# Nanobody mutants against an Ssb-like OB fold protein

The target is a single-stranded DNA binding protein with an Ssb-like OB fold, from the TACK group of archaea.

Target sequence: MYGQGKKPMKLNDLRPGMEHVNLRVKLVSLEEPREVETSYGITHVLVEGLVEDDSGKMGLTVWNERIEQLGRVKVGENVELKDCFVTSFKGVLSVNVGRDSEISTSDSANES

Starting nanobody: ELQLVESGGGLVQAGGSLTVSCAASGFTFSNWDMGWSRQAPGKERELVAGLSTDDSTTYADTVKGRFTISRDNAKNTLYLQMNSLKPEDTAMYYCARIILLPRFGTDDIYWGQGTQVTVSG

A model of the two together, with the target as the first chain:
Amino acid sequence: MYGQGKKPMKLNDLRPGMEHVNLRVKLVSLEEPREVETSYGITHVLVEGLVEDDSGKMGLTVWNERIEQLGRVKVGENVELKDCFVTSFKGVLSVNVGRDSEISTSDSANES
Amino acid sequence: ELQLVESGGGLVQAGGSLTVSCAASGFTFSNWDMGWSRQAPGKERELVAGLSTDDSTTYADTVKGRFTISRDNAKNTLYLQMNSLKPEDTAMYYCARIILLPRFGTDDIYWGQGTQVTVSG
């Protein structure tokens, strides 16, 4: 279980198929929500975006009801991504915020 | 290691019932859309049923009302309950794990080895 030991991973540490990944990243961009359909006729709503840390940049996908958590964050902020999973297609990785994942700005509290 | 292992196939009389199962390992089962497809001799593989991560379902028109897809996340097992079986349901039945890859406009699908269902009579 990657990231479960309390130490966030860096984006360049990620490998295809990793699960339970914890990351601290900057939210670089978010696209508009869109509805997509799988080849099995299953419909999802997702938001795609881009994240970065000092090791690199990576695509982000936020799935279904987890999209509501984007209301807690703003583009340009550092965010904590918990229990994410990593997908790959033709060598290109993406971080996915899915059913068991969370997005937060644990360092974004308005402290004096 | 990722594995999908189907079981429960067999020979059944028309009008009968059968449940096939798919044991999954090597991934967090609840995070993935799952499905069943089938392939009859001389035909292309066709969709049978899909099950989303939130447990919503889809069915091919040819099986709607007769087949039920379900899963047990605690056992990492996907099921297809098949009722009112017909000879045209004869096929190899495949479990599928579905990855939607929206950045690339496609799905990636990991298939099991299949289990044979034969409906006689």
């Amino acid at each position: 279980m990657y990231g479960q030991g309390k130490k966030p991973m860096k984006l360049n540490d990620l490998r295809p198929g990793m699960e339970h990944v914890n990351l601290r990243v900057k939210l670089v961009s978010l696209e508009e929500p869109r509805e997509v359909e799988t080849s099995y006729g299953i419909t999802h709503v997702l938001v795609e975006g881009l994240v970065e840390d000092d090791s690199g940049k990576m695509g982000l996908t936020v799935w279904n009801e987890r999209i509501e958590q984007l209301g807690r964050v703003k583009v340009g902020e550092n965010v904590e991504l918990k229990d994410c999973f990593v997908t790959s297609f033709k060598g290109v990785l993406s971080v996915n915020v899915g059913r068991d994942s969370e997005i937060s700005t644990s360092d974004s509290a308005n402290e004096s | 290691e990722l594995q999908l292992v189907e079981s429960g196939g067999g020979l059944v009389q028309a009008g009968g019932s059968l449940t096939v199962s798919c044991a999954a390992s090597g991934f967090t089962f609840s995070n993935w859309d799952m499905g069943w497809s089938r392939q009859a001799p001389g035909k292309e593989r066709e969709l049978v049923a899909g099950l989303s991560t939130d447990d919503s379902t889809t069915y091919a028109d040819t099986v709607k009302g007769r087949f039920t897809i379900s899963r047990d996340n605690a056992k990492n097992t996907l099921y297809l309950q098949m009722n009112s079986l017909k000879p045209e349901d004869t096929a190899m039945y495949y479990c599928a794990r579905i990855i939607l890859l929206p950045r690339f406009g496609t799905d990636d699908i990991y298939w099991g080895q299949g289990t044979q269902v034969t409906v006689s009579g």

The site lies mostly on the target's strands, which present V36, T38, I42, H44, W63, F85 and F89, and extends to target loop residues such as E19, S39 and Y40. Below, residues belong to the binder unless marked as the target's, and numbering is sequential rather than by an antibody scheme.

All structures and outcomes reflect a computer model's view of the interface, not laboratory measurements. Each mutant is compared with the parent sequence, the best design so far, and its mutations are carried forward only if it ranks higher.

## 1. D107->E

D107 in CDR3 touches target T38 and hydrogen-bonds to target S39. Is D107->E predicted to be deleterious to binding?

Result: No; it is predicted to be advantageous, and the mutant becomes the parent sequence. E107 still bonds to the side chain and backbone of target S39 but leaves target T38, while L100 gains target H44. The longer acid may make those bonds with less strain.

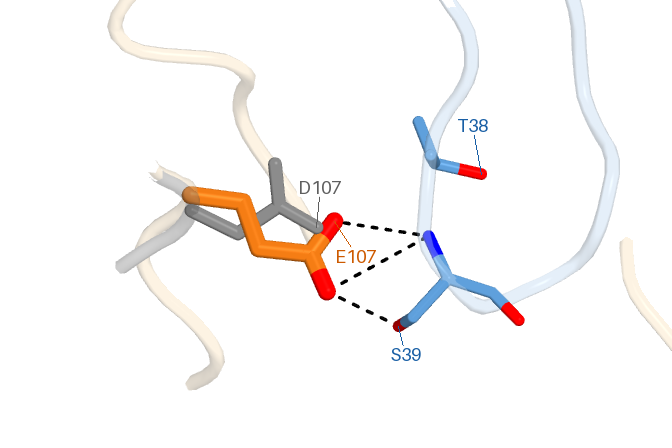
D107->E, with the old side chain gray, the new one orange, and target T38 and S39 blue. Throughout, dashed lines are the polar contacts of just the one model drawn; a bond that most other predictions lack is treated as absent in the text.

## 2. L51->I and I98->V

L51 in CDR2 grazes target I42, and I98 in CDR3 rests on target T38 and Y40. Might L51->I with I98->V make a weaker binder?

Result: Not weaker, just equivalent in the model. I51 remains marginal and V98 keeps both partners, suggesting that a smaller branched side chain suffices there.

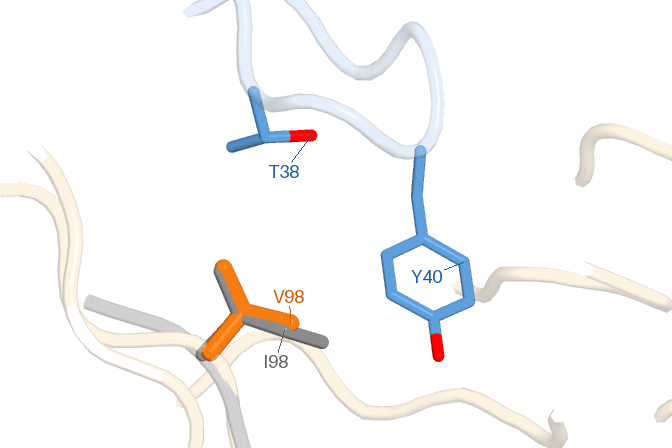
I98->V beside target T38 and Y40.

## 3. T28->L and T58->R

T28 in CDR1 hydrogen-bonds to target E19 and H20. T58 in CDR2 bonds to the backbone of target Y40 and touches target G41. Do T28->L and T58->R improve complementarity?

Result: No, predicted binding is about unchanged. L28 keeps a backbone bond to target E19 and lies against both old partners, while R58 retains target G41. The threonines' side-chain bonds appear replaceable.

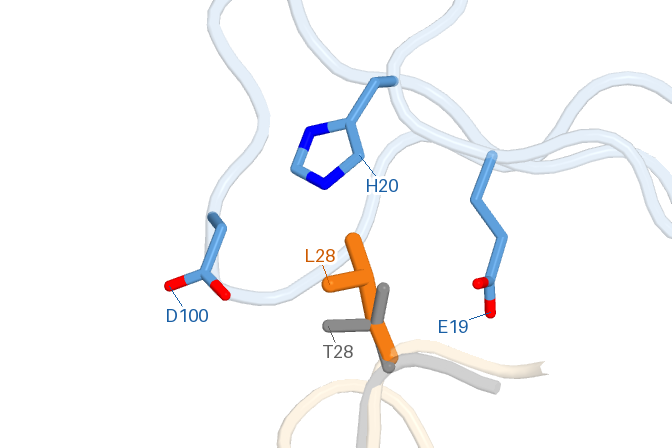
T28->L near target E19, H20 and D100.

## 4. T28->H and G50->D

T28 bonds to target E19 and H20, while G50 in CDR2 skims target Y40 and I42. Are T28->H and G50->D deleterious?

Result: Yes, severely so in the prediction, which finds no reliable bound arrangement. Aspartate may force bulk and charge into a tight, largely nonpolar space, though the histidine could also contribute.

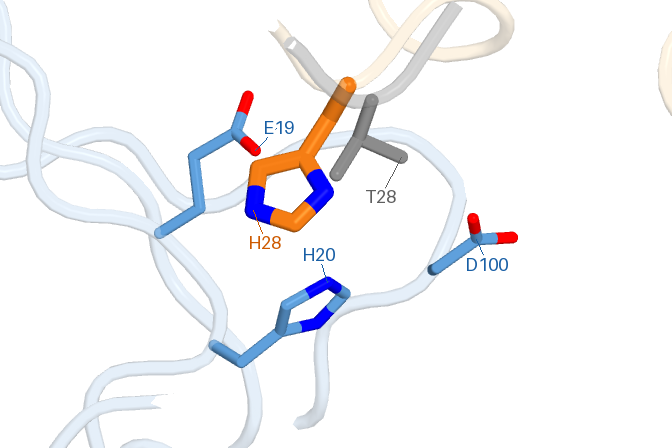
T28->H laid onto the parent's pose, near target E19, H20 and D100.

## 5. D33->Q and L100->H

D33 in CDR1 touches target I42 and hydrogen-bonds to target H44. L100 in CDR3 nestles among target V36, T38, H44 and W63. Would D33->Q with L100->H weaken the binder?

Result: Yes, it is predicted to be far weaker and cannot be placed with confidence. Polar histidine probably fits leucine's niche poorly, and removing the acid may also matter.

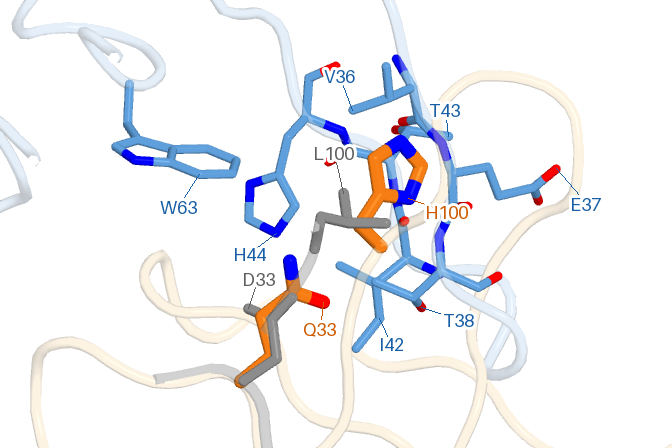
L100->H and D33->Q laid onto the parent's pose, with target V36, T38, I42, H44 and W63.

## 6. P102->M and R103->S

In CDR3, P102 rests on target L46 and E48, with a backbone bond to target R34. R103 hydrogen-bonds to target E48 and G49. Do P102->M and R103->S improve the fit?

Result: No, predicted binding worsens. Both new residues make only glancing contact, and F104 loses target F89 and V92. The original pair may hold the loop in shape.

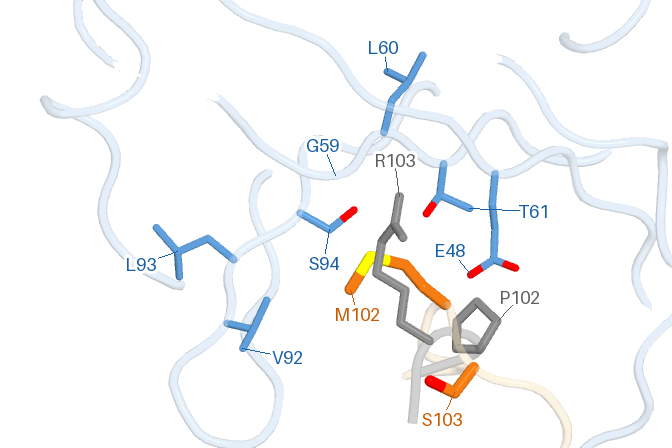
P102->M and R103->S near target E48, V92, L93 and S94.

## 7. F104->Y and T106->P

F104 and T106 in CDR3 both lean on target F89, and F104 also meets target V92. Are F104->Y and T106->P harmful to binding?

Result: Yes, harmful as modelled. Y104 keeps both partners, but P106 nearly leaves target F89, and a new salt bridge from R103 to target E48 does not compensate. Proline may distort the loop, or the added hydroxyl may suit this nonpolar patch poorly.

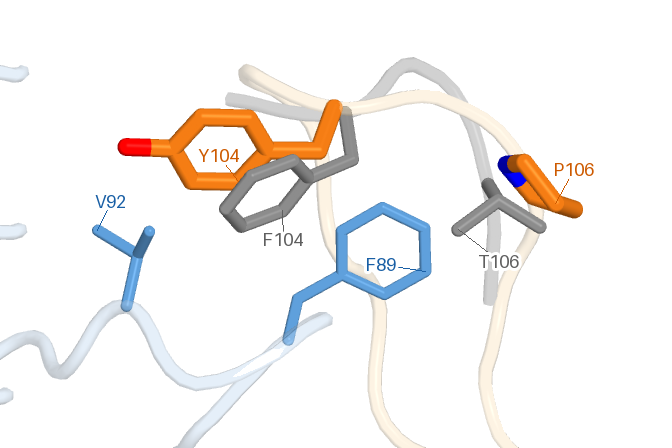
F104->Y and T106->P with target F89 and V92.

## 8. L100->R and R103->G

L100 occupies the niche by target V36 and W63, and R103 bonds to target E48 and G49. Could L100->R with R103->G make a weaker binder?

Result: Yes, a much weaker one by prediction, with no dependable pose. A long, charged arginine likely mismatches the niche, and glycine may loosen the loop.

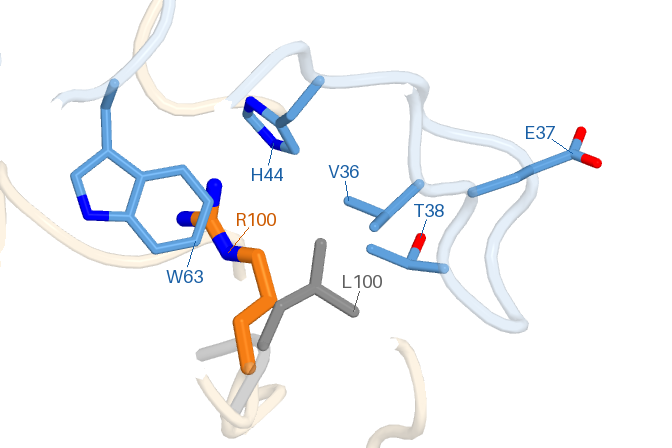
L100->R with target V36, T38, H44 and W63.

## 9. L100->N and P102->E

L100 and P102 cover neighboring patches, around target V36 and target L46 respectively. Do L100->N and P102->E improve complementarity?

Result: No, computed binding worsens greatly, and no convincing complex emerges. Two polar replacements plausibly give up hydrophobic packing, and the new acid might repel target E48.

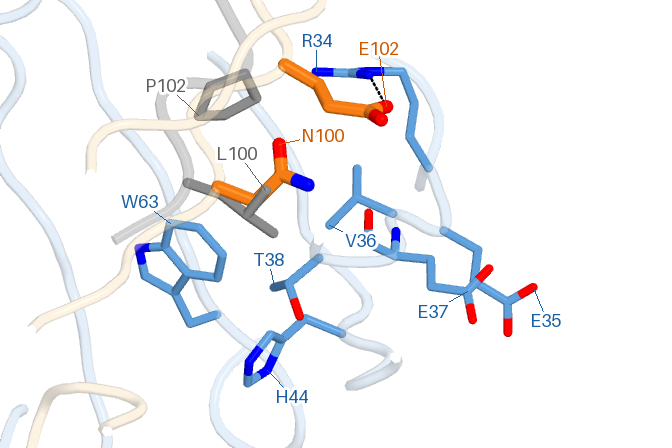
L100->N and P102->E with target R34, V36, H44 and W63.

## 10. T106->V

T106 sits against target F89. Is T106->V deleterious?

Result: No, it is predicted to be neutral. The similarly shaped valine keeps that contact, so the hydroxyl seems dispensable. Elsewhere, P102 gains target W63 while L100 loses target T38 and H44.

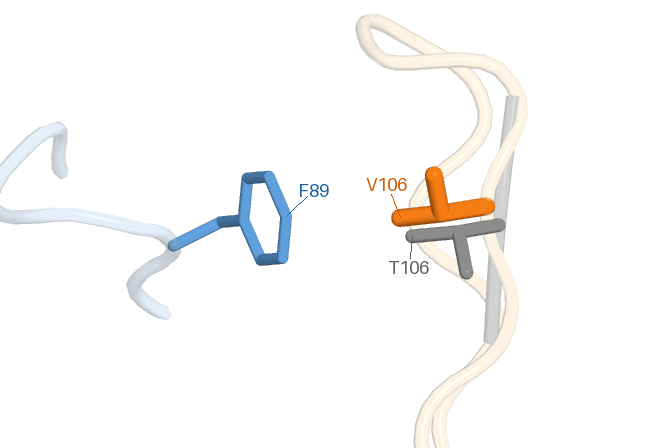
T106->V beside target F89.

## 11. S56->R and I98->V

S56 in CDR2 has no consistent partner, while I98 contacts target T38 and Y40. Might S56->R with I98->V make the binder weaker?

Result: Not weaker; predicted stronger, in fact, and both join the parent sequence. R56 hydrogen-bonds to the backbone of target T43, V98 keeps its partners, A96 gains target Y40, and I99 gains target F85. Arginine's reach and closer CDR3 packing could each help, but neither mutation is tested alone.

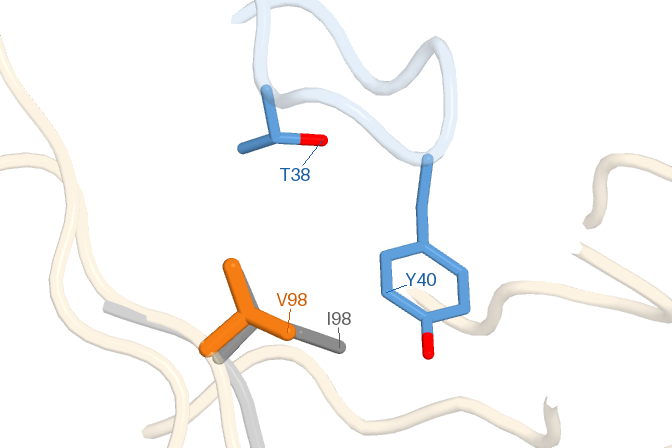
I98->V with target T38 and Y40.

## 12. S52->K

S52 in CDR2 touches target I42. Does S52->K improve the fit?

Result: No, modelled binding worsens. K52 adds contact with target H44 and bonds to the backbone of target T43, but R56 loses its own bond there. The two positive side chains may compete for one spot.

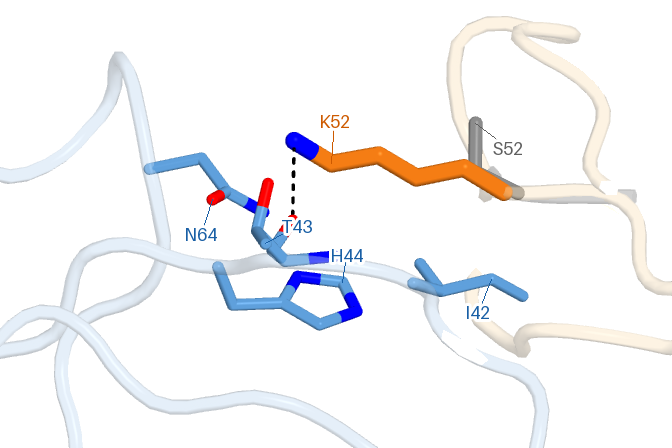
S52->K near target I42, T43 and H44.

## 13. D33->E and L100->N

D33 bonds to target H44, which also lines the niche around L100. Are D33->E and L100->N deleterious?

Result: Yes, they are predicted to be highly deleterious, leaving the pose uncertain. Keeping the charge at position 33 is not enough. Lost leucine packing is a plausible cause, as is an overlong acid.

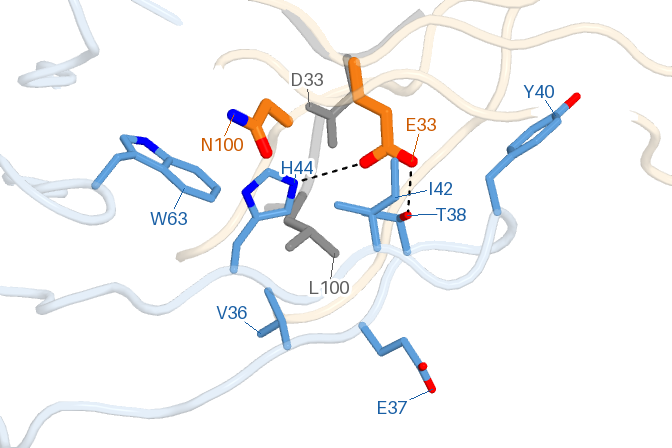
L100->N and D33->E with target V36, T38, I42, H44 and W63.

## 14. D54->Y and P102->Q

D54 in CDR2 brushes target R99, while P102 engages target R34, L46 and E48. Would D54->Y with P102->Q weaken binding?

Result: Yes, weaker binding is expected. Y54 reaches target N64, E65 and R99, and Q102 lies against target R34, V36, L46 and E48, but the backbone bond to target R34 disappears. Losing that bond and proline's rigidity may outweigh the added contact.

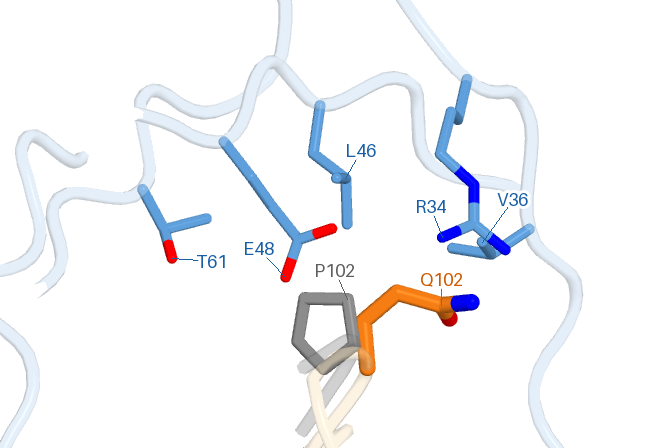
P102->Q among target R34, V36, L46 and E48.

## 15. F27->Y

F27 in CDR1 only just reaches target E19. Is F27->Y detrimental?

Result: Yes, the model finds it detrimental. Y27 is equally peripheral, while I99 loses target W63 and F85 and L100 loses target H44. The local contacts do not explain the decline.

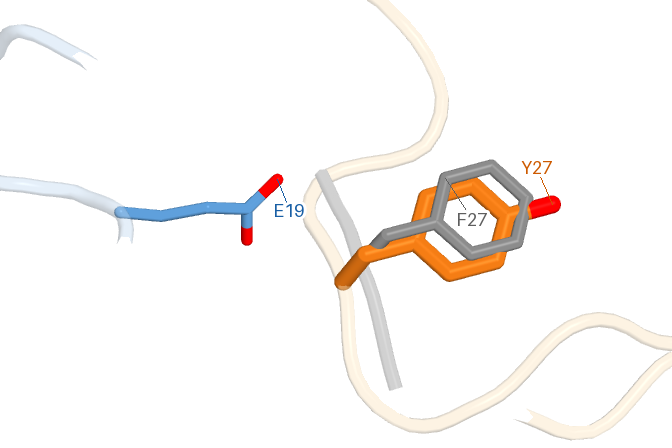
F27->Y near target E19.

## 16. I99->V

I99 in CDR3 lies across target W63, F85 and T87. Might I99->V make a weaker binder?

Result: Not weaker, just about equivalent by prediction. V99 merely grazes target T87, but P102 picks up target W63, perhaps offsetting the loss.

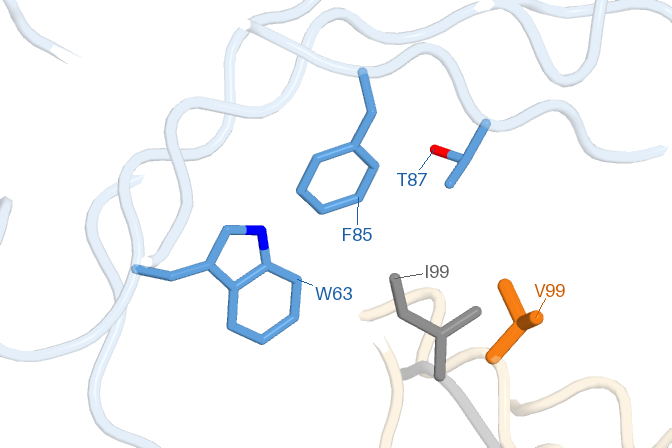
I99->V with target W63, F85 and T87.

## 17. W32->Y and T58->V

W32 in CDR1 rests on target F85. T58 touches target G41 and bonds to the backbone of target Y40. Do W32->Y and T58->V improve complementarity?

Result: Yes, predicted binding improves greatly, and both are kept. Y32 stays on target F85, while V58 loses the bond and only skims target Y40, G41 and I42. The smaller ring may fit more easily, but the contacts do not explain the gain, and neither mutation is isolated.

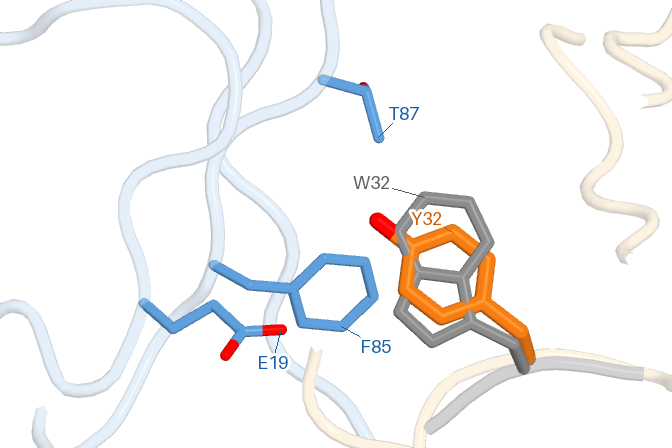
W32->Y near target E19, F85 and T87.

## What does this target want from a binder?

The best design carries W32->Y, S56->R, T58->V, I98->V and D107->E. It ranks far above the start, with a confidently predicted interface.

Final nanobody: ELQLVESGGGLVQAGGSLTVSCAASGFTFSNYDMGWSRQAPGKERELVAGLSTDDRTVYADTVKGRFTISRDNAKNTLYLQMNSLKPEDTAMYYCARVILLPRFGTEDIYWGQGTQVTVSG

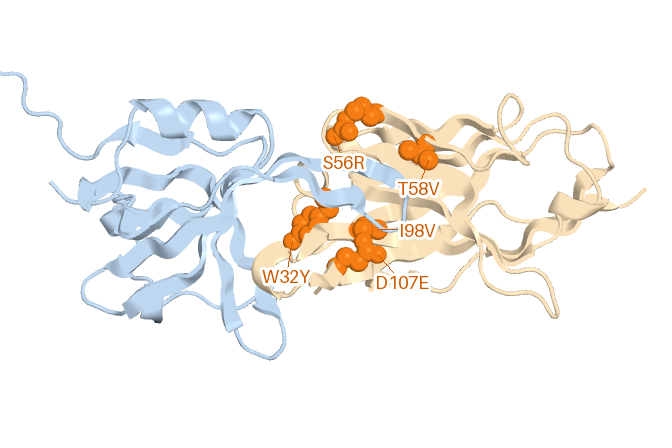
The final complex, with the target pale blue, the binder pale orange, and side chains that differ from the start as orange spheres.

The predictions favor a largely hydrophobic CDR3 spread over the strands: leucine at 100 among target V36, T38, H44 and W63, proline at 102 on target L46 and E48, and L101 and F104 on target F89. V98, A96 and framework S37 and L47 surround target Y40.

Around this core, they favor polar side chains with suitable reach: glutamate at 107 for target S39, with D33 bonding to target H44 and R56 to the backbone of target T43. R56 is favored together with V98, and Y32 together with V58. Positions 99 and 106 tolerate valine.

The predictions disfavor lysine at 52 and tyrosine at 27. They also disfavor every mutant with a polar or charged residue at 100, a replacement for P102, aspartate at 50, or Y104 with P106, although those warnings all come from paired mutations.